# A nanobody against a Streptomyces phosphopantetheine-binding protein

Our target is a phosphopantetheine-binding protein from Streptomyces. The site is a helical surface where exposed leucines sit among polar and charged side chains.

Here is the target: MSQDRTDSHVKPNMQLHTSGGPRMADSAVEKFDALVALIRDVKPSLNSTQITAEHSVVEDLGLDSLDILQLSRKVNRDFGGTFDLEEWESDSDTHHRSVGSILRHLESATV

And here is the starting nanobody: QWQLVESGGGLVQAGGSLRLSCTASGFTVSSHPMGWYRQTAGNEREWVAFILPGGLTIYADSVKGRFTISRDNAKNTVYLQMNSLKPEDTAVYYCATEDDPFELLTPDGLYWGQGTPVTVSS

Computed backbone of the complex, before any changes:
Amino acid sequence: MSQDRTDSHVKPNMQLHTSGGPRMADSAVEKFDALVALIRDVKPSLNSTQITAEHSVVEDLGLDSLDILQLSRKVNRDFGGTFDLEEWESDSDTHHRSVGSILRHLESATV
Amino acid sequence: QWQLVESGGGLVQAGGSLRLSCTASGFTVSSHPMGWYRQTAGNEREWVAFILPGGLTIYADSVKGRFTISRDNAKNTVYLQMNSLKPEDTAVYYCATEDDPFELLTPDGLYWGQGTPVTVSS
């Protein structure tokens, strides 16, 4: 009765790339909206705040270091584990911890 | 089973120093976020510091520059060096970690030690 393993030759959403896969622009927009939702989950006081890609999660949105750690774990849970918080923080002088820099980090990730 | 054992708490004068230890069993401290929280009577637990598997450290604003988190992988132990202690640092200090890399670092998702009390007198 446990036939769930029988799909080892075809993962259902390894096929996220099989049928029409997301266009790059649509994927980026969908990821931005999902990321904003996670930011609001971490800091609910932002639920009525407009969030843009240029906002710094620290300077503009007020996340502390634990909030950023929690955000990174939510992102890895929901985006398939492609966000490396320690690498992103090492380059923070360049990207100023902007919301958009998190997306760029996700888009540049290769397994 | 996973266990965390804190030690090193005690009574110290303001301006003094203490080093807390958290020895883990059942897992390797270098493979998980390891952290310290503290709790005063009548209040919720407040995060203090975390060290991540790659060595990145983060601190609450109230302790930056005074507290240092570190680890000794050979002893499977995490430390909190507390310098320039103030009476407001008086609390029970708890070591914490998680057993699921995709779980949130919230009280519900953390494994806790039993705590070690610290009293800073003026």
């Amino acid at each position: 009765m446990s036939q769930d393993r029988t799909d080892s030759h075809v993962k259902p959403n390894m096929q996220l790339h099989t049928s029409g896969g997301p266009r790059m622009a649509d994927s980026a927009v969908e990821k931005f909206d999902a990321l904003v939702a996670l930011i609001r989950d971490v800091k609910p006081s932002l639920n009525s705040t407009q969030i843009t890609a240029e906002h710094s999660v620290v300077e503009d949105l007020g996340l502390d270091s634990l909030d950023i750690l929690q955000l990174s774990r939510k992102v890895n849970r929901d985006f398939g584990g492609t966000f490396d918080l320690e690498e992103w923080e090492s380059d923070s002088d360049t990207h100023h911890r902007s919301v958009g820099s998190i997306l760029r980090h996700l888009e540049s990730a290769t397994v | 089973q996973w266990q965390l054992v804190e030690s090193g708490g005690g009574l110290v004068q303001a301006g003094g120093s203490l080093r807390l230890s958290c020895t883990a069993s059942g897992f390797t401290v270098s493979s998980h976020p390891m952290g310290w929280y503290r709790q005063t009577a009548g209040n919720e637990r407040e995060w203090v510091a975390f060290i991540l598997p790659g060595g990145l450290t983060i601190y609450a604003d109230s302790v930056k520059g005074r507290f240092t988190i570190s680890r000794d992988n050979a002893k499977n132990t995490v430390y909190l060096q507390m310098n320039s202690l103030k009476p407001e640092d008086t609390a029970v200090y708890y070591c914490a970690t998680e057993d699921d890399p995709f779980e949130l670092l919230t009280p519900d998702g953390l494994y806790w030690g039993q705590g070690t009390p610290v009293t800073v007198s003026s």

Every structure and every verdict on binding here comes from computation, with nothing measured. Numbering runs sequentially along each chain, without an antibody scheme.

At the start, the binder's framework Trp47 and CDR2 loop cover target Ser65, Leu66 and Leu69, and CDR2 also reaches target Glu86. The CDR3 loop gathers around target Arg73. Each mutant is made from, and compared with, the best design so far, which we call the parent.

## Gly54 to Lys, Gly55 to Asp, Pro101 to Ala and Leu105 to Ile

Predicted affinity after these four replacements is reduced. In the parent, both glycines make backbone hydrogen bonds to target Glu86, and the proline makes one to target Arg73. The leucine rests against target Leu69 and Arg73, with a backbone bond to Gln70. The mutant cannot be placed reliably, and we cannot blame any one replacement. We keep the parent.

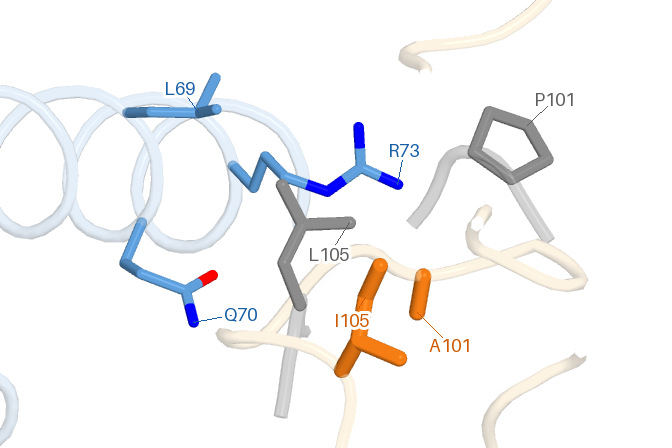
Leu105 to Ile and Pro101 to Ala are laid onto the parent's pose near target Leu69, Gln70 and Arg73, with old side chains gray, new ones orange and target residues blue. Only one of the repeated predictions is pictured each time, with dashes for its possible hydrogen bonds; the discussion ignores those that don't recur across predictions.

## Leu52 to Asp

Should Leu52 to Asp be adopted, we expect the target to be held more weakly. This CDR2 leucine lies against target Leu69 and Glu86, while aspartate leaves the pose uncertain. A negative charge probably sits poorly between a hydrophobic side chain and another acid, so leucine stays.

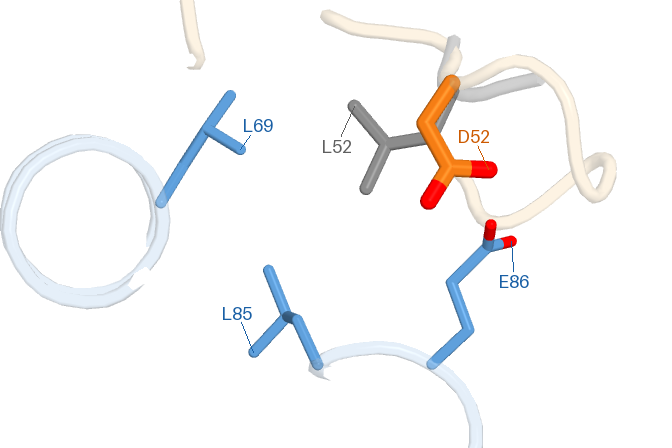
Leu52 to Asp is laid onto the parent's pose beside target Leu69, Leu85 and Glu86.

## Tyr59 to Leu

Grafting Tyr59 to Leu onto the parent leaves its modelled grip about the same. This CDR2 tyrosine only grazes target Ser65, and leucine finds no lasting contact, so there seems little to lose. The parent stands.

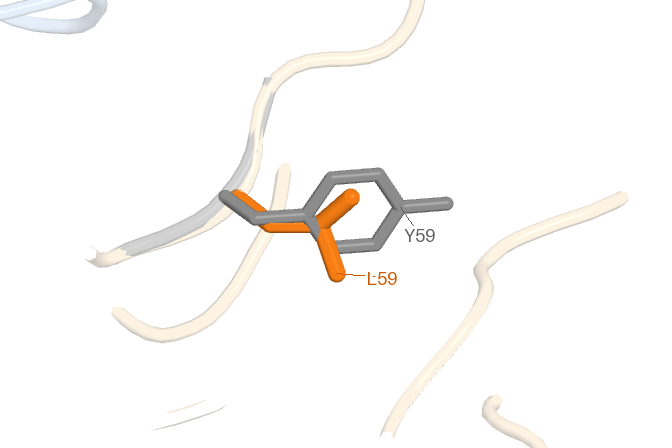
Tyr59 to Leu appears with the parent laid onto the mutant's pose and no target residue close enough to draw.

## Phe102 to Asp

Computed affinity after Phe102 to Asp is essentially unchanged. In CDR3, the ring's contact with target Asn76 disappears. Target Arg73 also loses packing from binder Glu98 and backbone hydrogen bonds from binder Pro101 and Glu103. The contacts don't explain why this costs so little. We keep phenylalanine.

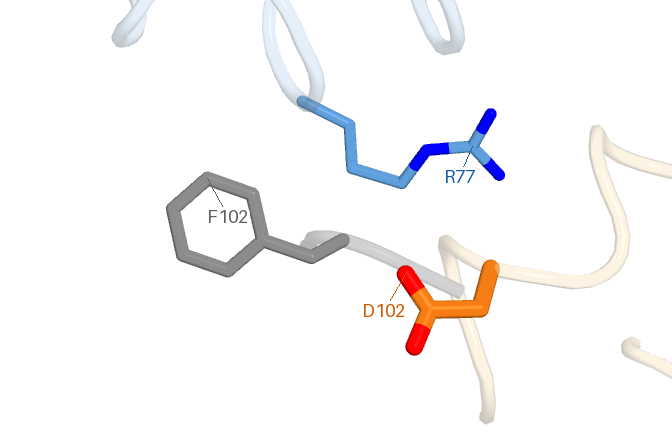
Phe102 to Asp is shown near target Arg77, with the parent laid onto the mutant's pose.

## Leu104 to Met

With Leu104 to Met adopted, the target is predicted to be held more tightly. Leucine at this CDR3 position touches only target Lys74, whereas methionine lies along Gln70, Arg73 and Lys74. Those polar residues have hydrocarbon stems, and a longer, flexible side chain plausibly follows them better in this loop. This mutant becomes the parent.

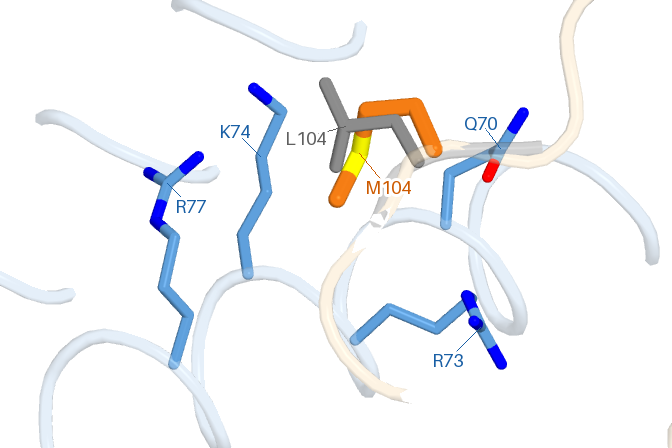
Leu104 to Met is shown with target Gln70, Arg73, Lys74 and Arg77.

## Leu105 to Val

Grafting Leu105 to Val onto the parent greatly loosens its predicted grip. Leucine presses on target Leu69 and Arg73, with its backbone bonded to Gln70, and the valine mutant yields no trustworthy pose. Valine is shorter and branches nearer the backbone, which may fit badly in this particular parent. We leave it aside.

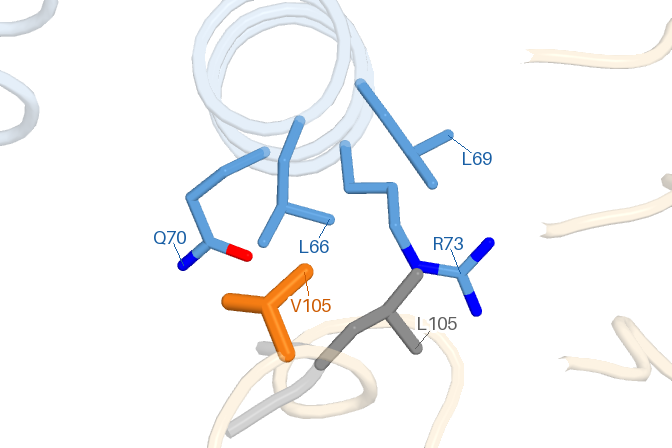
Leu105 to Val is shown with target Leu66, Leu69, Gln70 and Arg73.

## Pro33 to Leu

Predicted affinity after Pro33 to Leu is greatly improved. This CDR1 proline just brushes target Arg73. Leucine instead settles against target Leu69, while binder Leu52 gives up its own contact there. Better cover of that hydrophobic residue is a likely reason, though removing proline may also let the loop adjust. We carry Leu33 forward alongside Met104.

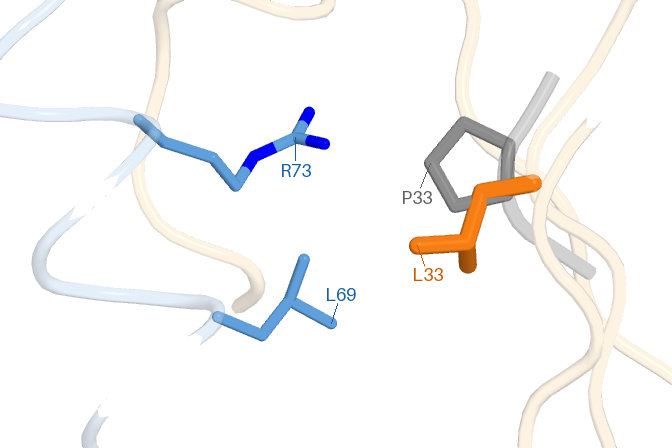
Pro33 to Leu is shown with target Leu69 and Arg73.

## Leu52 to Lys, Gly55 to Lys, Asp100 to Tyr and Pro101 to Tyr

Should these four be adopted, we expect a far weaker hold on the target. The parent meets target Glu86 through Leu52's side chain and Gly55's backbone. Its Asp100 backbone bonds to target Arg73, which its Pro101 now only skims. No dependable pose emerges for the mutant, so we cannot separate the causes. None is kept.

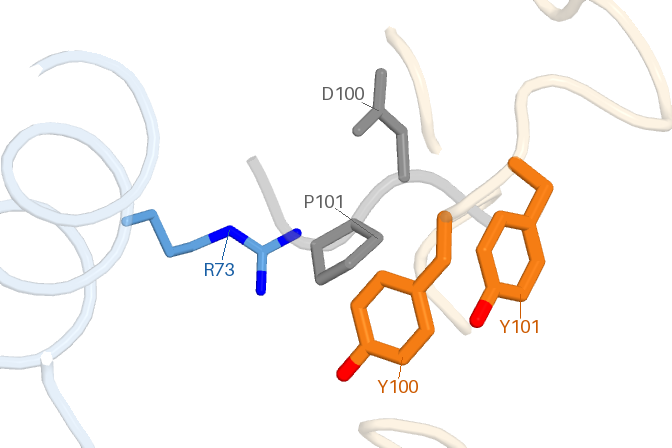
Pro101 to Tyr and Asp100 to Tyr are laid onto the parent's pose near target Arg73.

## Gly54 to Arg, Leu56 to Glu, Glu98 to Gln and Asp100 to Trp

Grafting this set onto the parent sharply loosens its computed grip. Binder Gly54 and Leu56 normally make backbone bonds to target Glu86, and the leucine leans on target Glu86 and Glu89. Binder Glu98 and Asp100 hold target Arg73 by a salt bridge and a backbone bond, respectively. Putting an acid among acids or neutralizing the bridge could each hurt, but without a reliable pose that is conjecture. The parent stays.

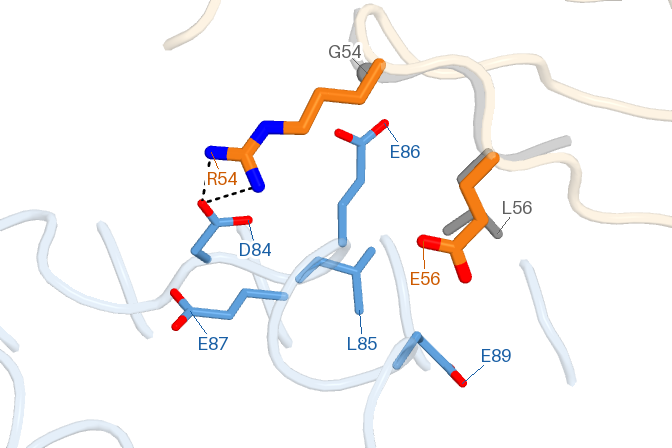
Leu56 to Glu and Gly54 to Arg are shown with target Asp84, Leu85, Glu86, Glu87 and Glu89.

## Pro101 to Asp

Modelled affinity after Pro101 to Asp is greatly reduced. Proline hardly meets target Arg73, and aspartate makes no stable contact. But look at the neighbors: binder Glu98 stops packing against that arginine, Asp100 loses its backbone bond to it, and Phe102 leaves target Asn76. Proline's ring restricts the backbone and may be shaping CDR3, so it stays.

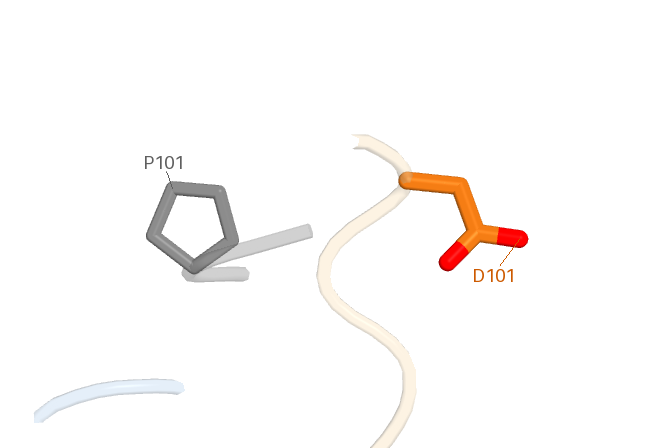
Pro101 to Asp appears with the parent laid onto the mutant's pose and no target residue within drawing range.

## Phe50 to Met

If we adopt Phe50 to Met, the target is predicted to be held far more weakly. This CDR2 ring spans target Leu66 and Leu69. Methionine reaches only the first, and a contact gained between binder Trp47 and target Ser65 does not compensate. A broad, rigid ring seems to suit the leucine pair, and we retain it.

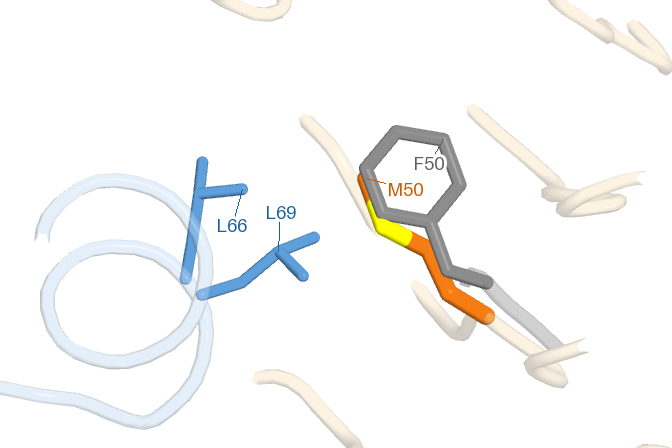
Phe50 to Met is shown with target Leu66 and Leu69.

## Gly54 to Asn

Putting Gly54 to Asn into the parent severely loosens its modelled grip. Glycine's backbone bond to target Glu86 gives way to a glancing touch. Binder Gly55 and Leu56 lose their bonds to that glutamate too, and binder Leu52 shifts from it to target Leu69. Glycine probably allows a tight turn that aims several backbone groups at the acid. We keep it.

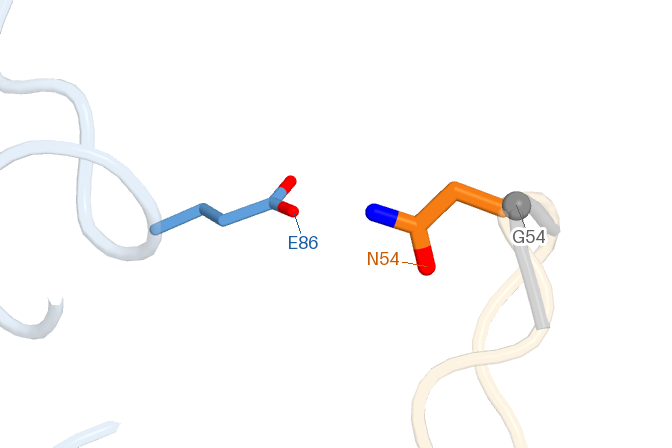
Gly54 to Asn is shown near target Glu86, with the parent laid onto the mutant's pose.

## Glu98 to Gly

Predicted affinity after Glu98 to Gly falls steeply. The salt bridge and packing with target Arg73 vanish, as do the backbone bonds to it from binder Asp100 and Glu103. Binder Phe102 leaves target Asn76, although binder Leu105 gains target Leu66. The glutamate likely positions the arginine for the rest of the loop, and it stays.

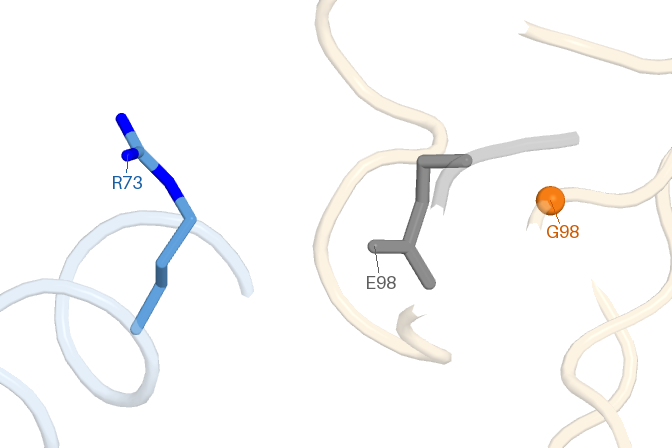
Glu98 to Gly is shown with target Arg73.

## Gly55 to Tyr

Should Gly55 to Tyr be adopted, we expect the target to be held about equally tightly. Tyrosine preserves the backbone bond to target Glu86, lies against target Glu86 and Ser90, and hydrogen-bonds to their backbones. Binder Leu56 also picks up target Leu85. There is apparently room here, yet more contacts bring no clear predicted gain, and we keep glycine.

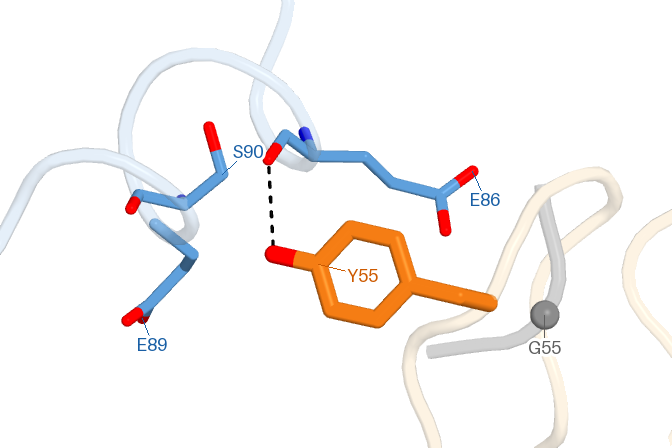
Gly55 to Tyr is shown with target Glu86, Glu89 and Ser90.

## Leu56 to Val

Grafting Leu56 to Val onto the parent loosens its predicted grip. Valine keeps both the backbone bond and the packing with target Glu86, but loses leucine's contact with target Glu89. The shorter side chain probably lacks the reach, so leucine remains.

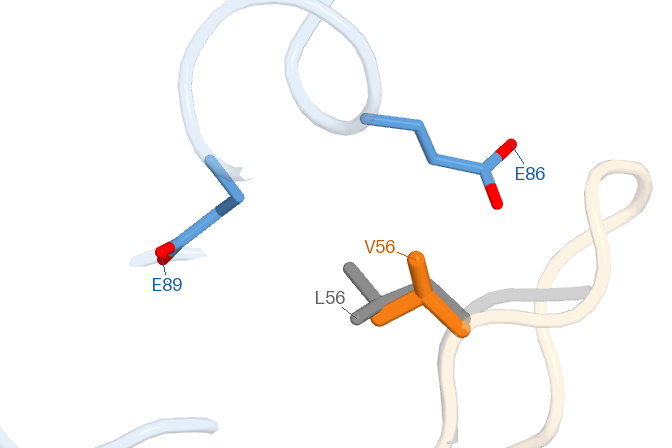
Leu56 to Val is shown with target Glu86 and Glu89.

## Pro101 to Val

Computed affinity after Pro101 to Val is much reduced. Valine makes a backbone bond to target Arg73, which proline only brushes, but binder Glu98 and Leu105 both stop packing against that arginine. Since an acid and a hydrophobic residue both fare badly here, proline's backbone shape looks like the important feature. The parent stands.

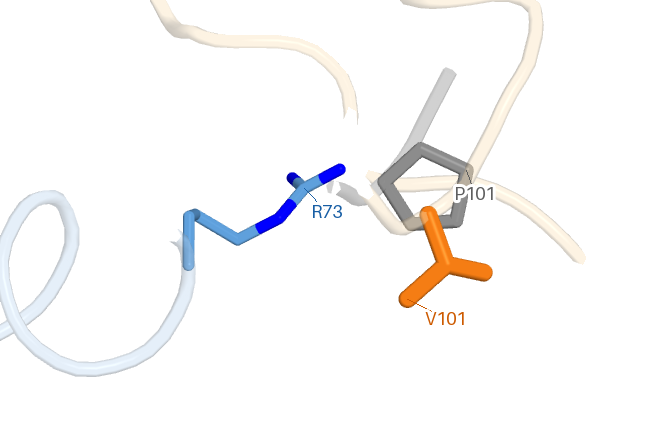
Pro101 to Val is shown with target Arg73.

## Met104 to Leu, Leu105 to Val, Asp108 to Glu and Leu110 to Phe

Should these four be adopted, we expect the target to be held more tightly. Back as leucine, binder position 104 trades target Gln70 for Arg73 and keeps Lys74. Binder Val105 stops packing against target Gln70, but keeps the backbone bond to it and the contacts with target Leu69 and Arg73. Binder positions 108 and 110 make no persistent contact before or after. Elsewhere, target Arg73 loses binder Glu98's packing and Asp100's bond, and target Asn76 loses binder Phe102.

These contacts don't explain the gain, and no single replacement earns the credit. Remember that Leu105 to Val alone does badly in an earlier parent, so its effect seems to depend on the surrounding sequence. We carry all four forward.

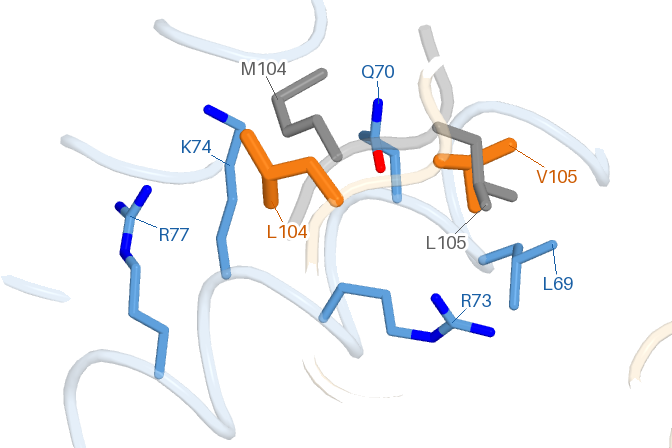
Leu105 to Val and Met104 to Leu are shown with target Leu69, Gln70, Arg73, Lys74 and Arg77.

## What this target wants

Here is the best design overall: QWQLVESGGGLVQAGGSLRLSCTASGFTVSSHLMGWYRQTAGNEREWVAFILPGGLTIYADSVKGRFTISRDNAKNTVYLQMNSLKPEDTAVYYCATEDDPFELVTPEGFYWGQGTPVTVSS

It differs from the start by Pro33 to Leu, Leu105 to Val, Asp108 to Glu and Leu110 to Phe. Its predicted binding is far better, and its interface is modelled with confidence.

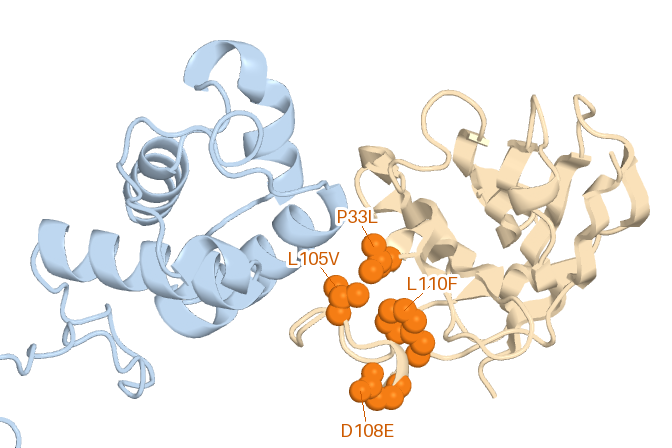
The whole complex shows the target in pale blue, the binder in pale orange and side chains that differ from the start as orange spheres.

So, over target Leu66 and Leu69, the predictions favor hydrophobic cover: binder Leu33 and aromatic Phe50, supported by Trp47 and Ile58.

At target Glu86, they favor backbone hydrogen bonds from binder positions 54 to 56, with glycine at 54 and leucines at 52 and 56. At target Arg73, they favor a salt bridge from binder Glu98 and a loop that keeps Pro101. Binder positions 104 and 105 supply hydrophobic packing and are best judged with their neighbors, while 55, 59 and 102 each tolerate the one replacement tried there alone.

In the binder, the predictions argue against an acid at 52, a shorter side chain at 56 and valine at 105 as a lone change. They weigh heavily against giving up the ring at 50, the glycine at 54, the glutamate at 98 or the proline at 101.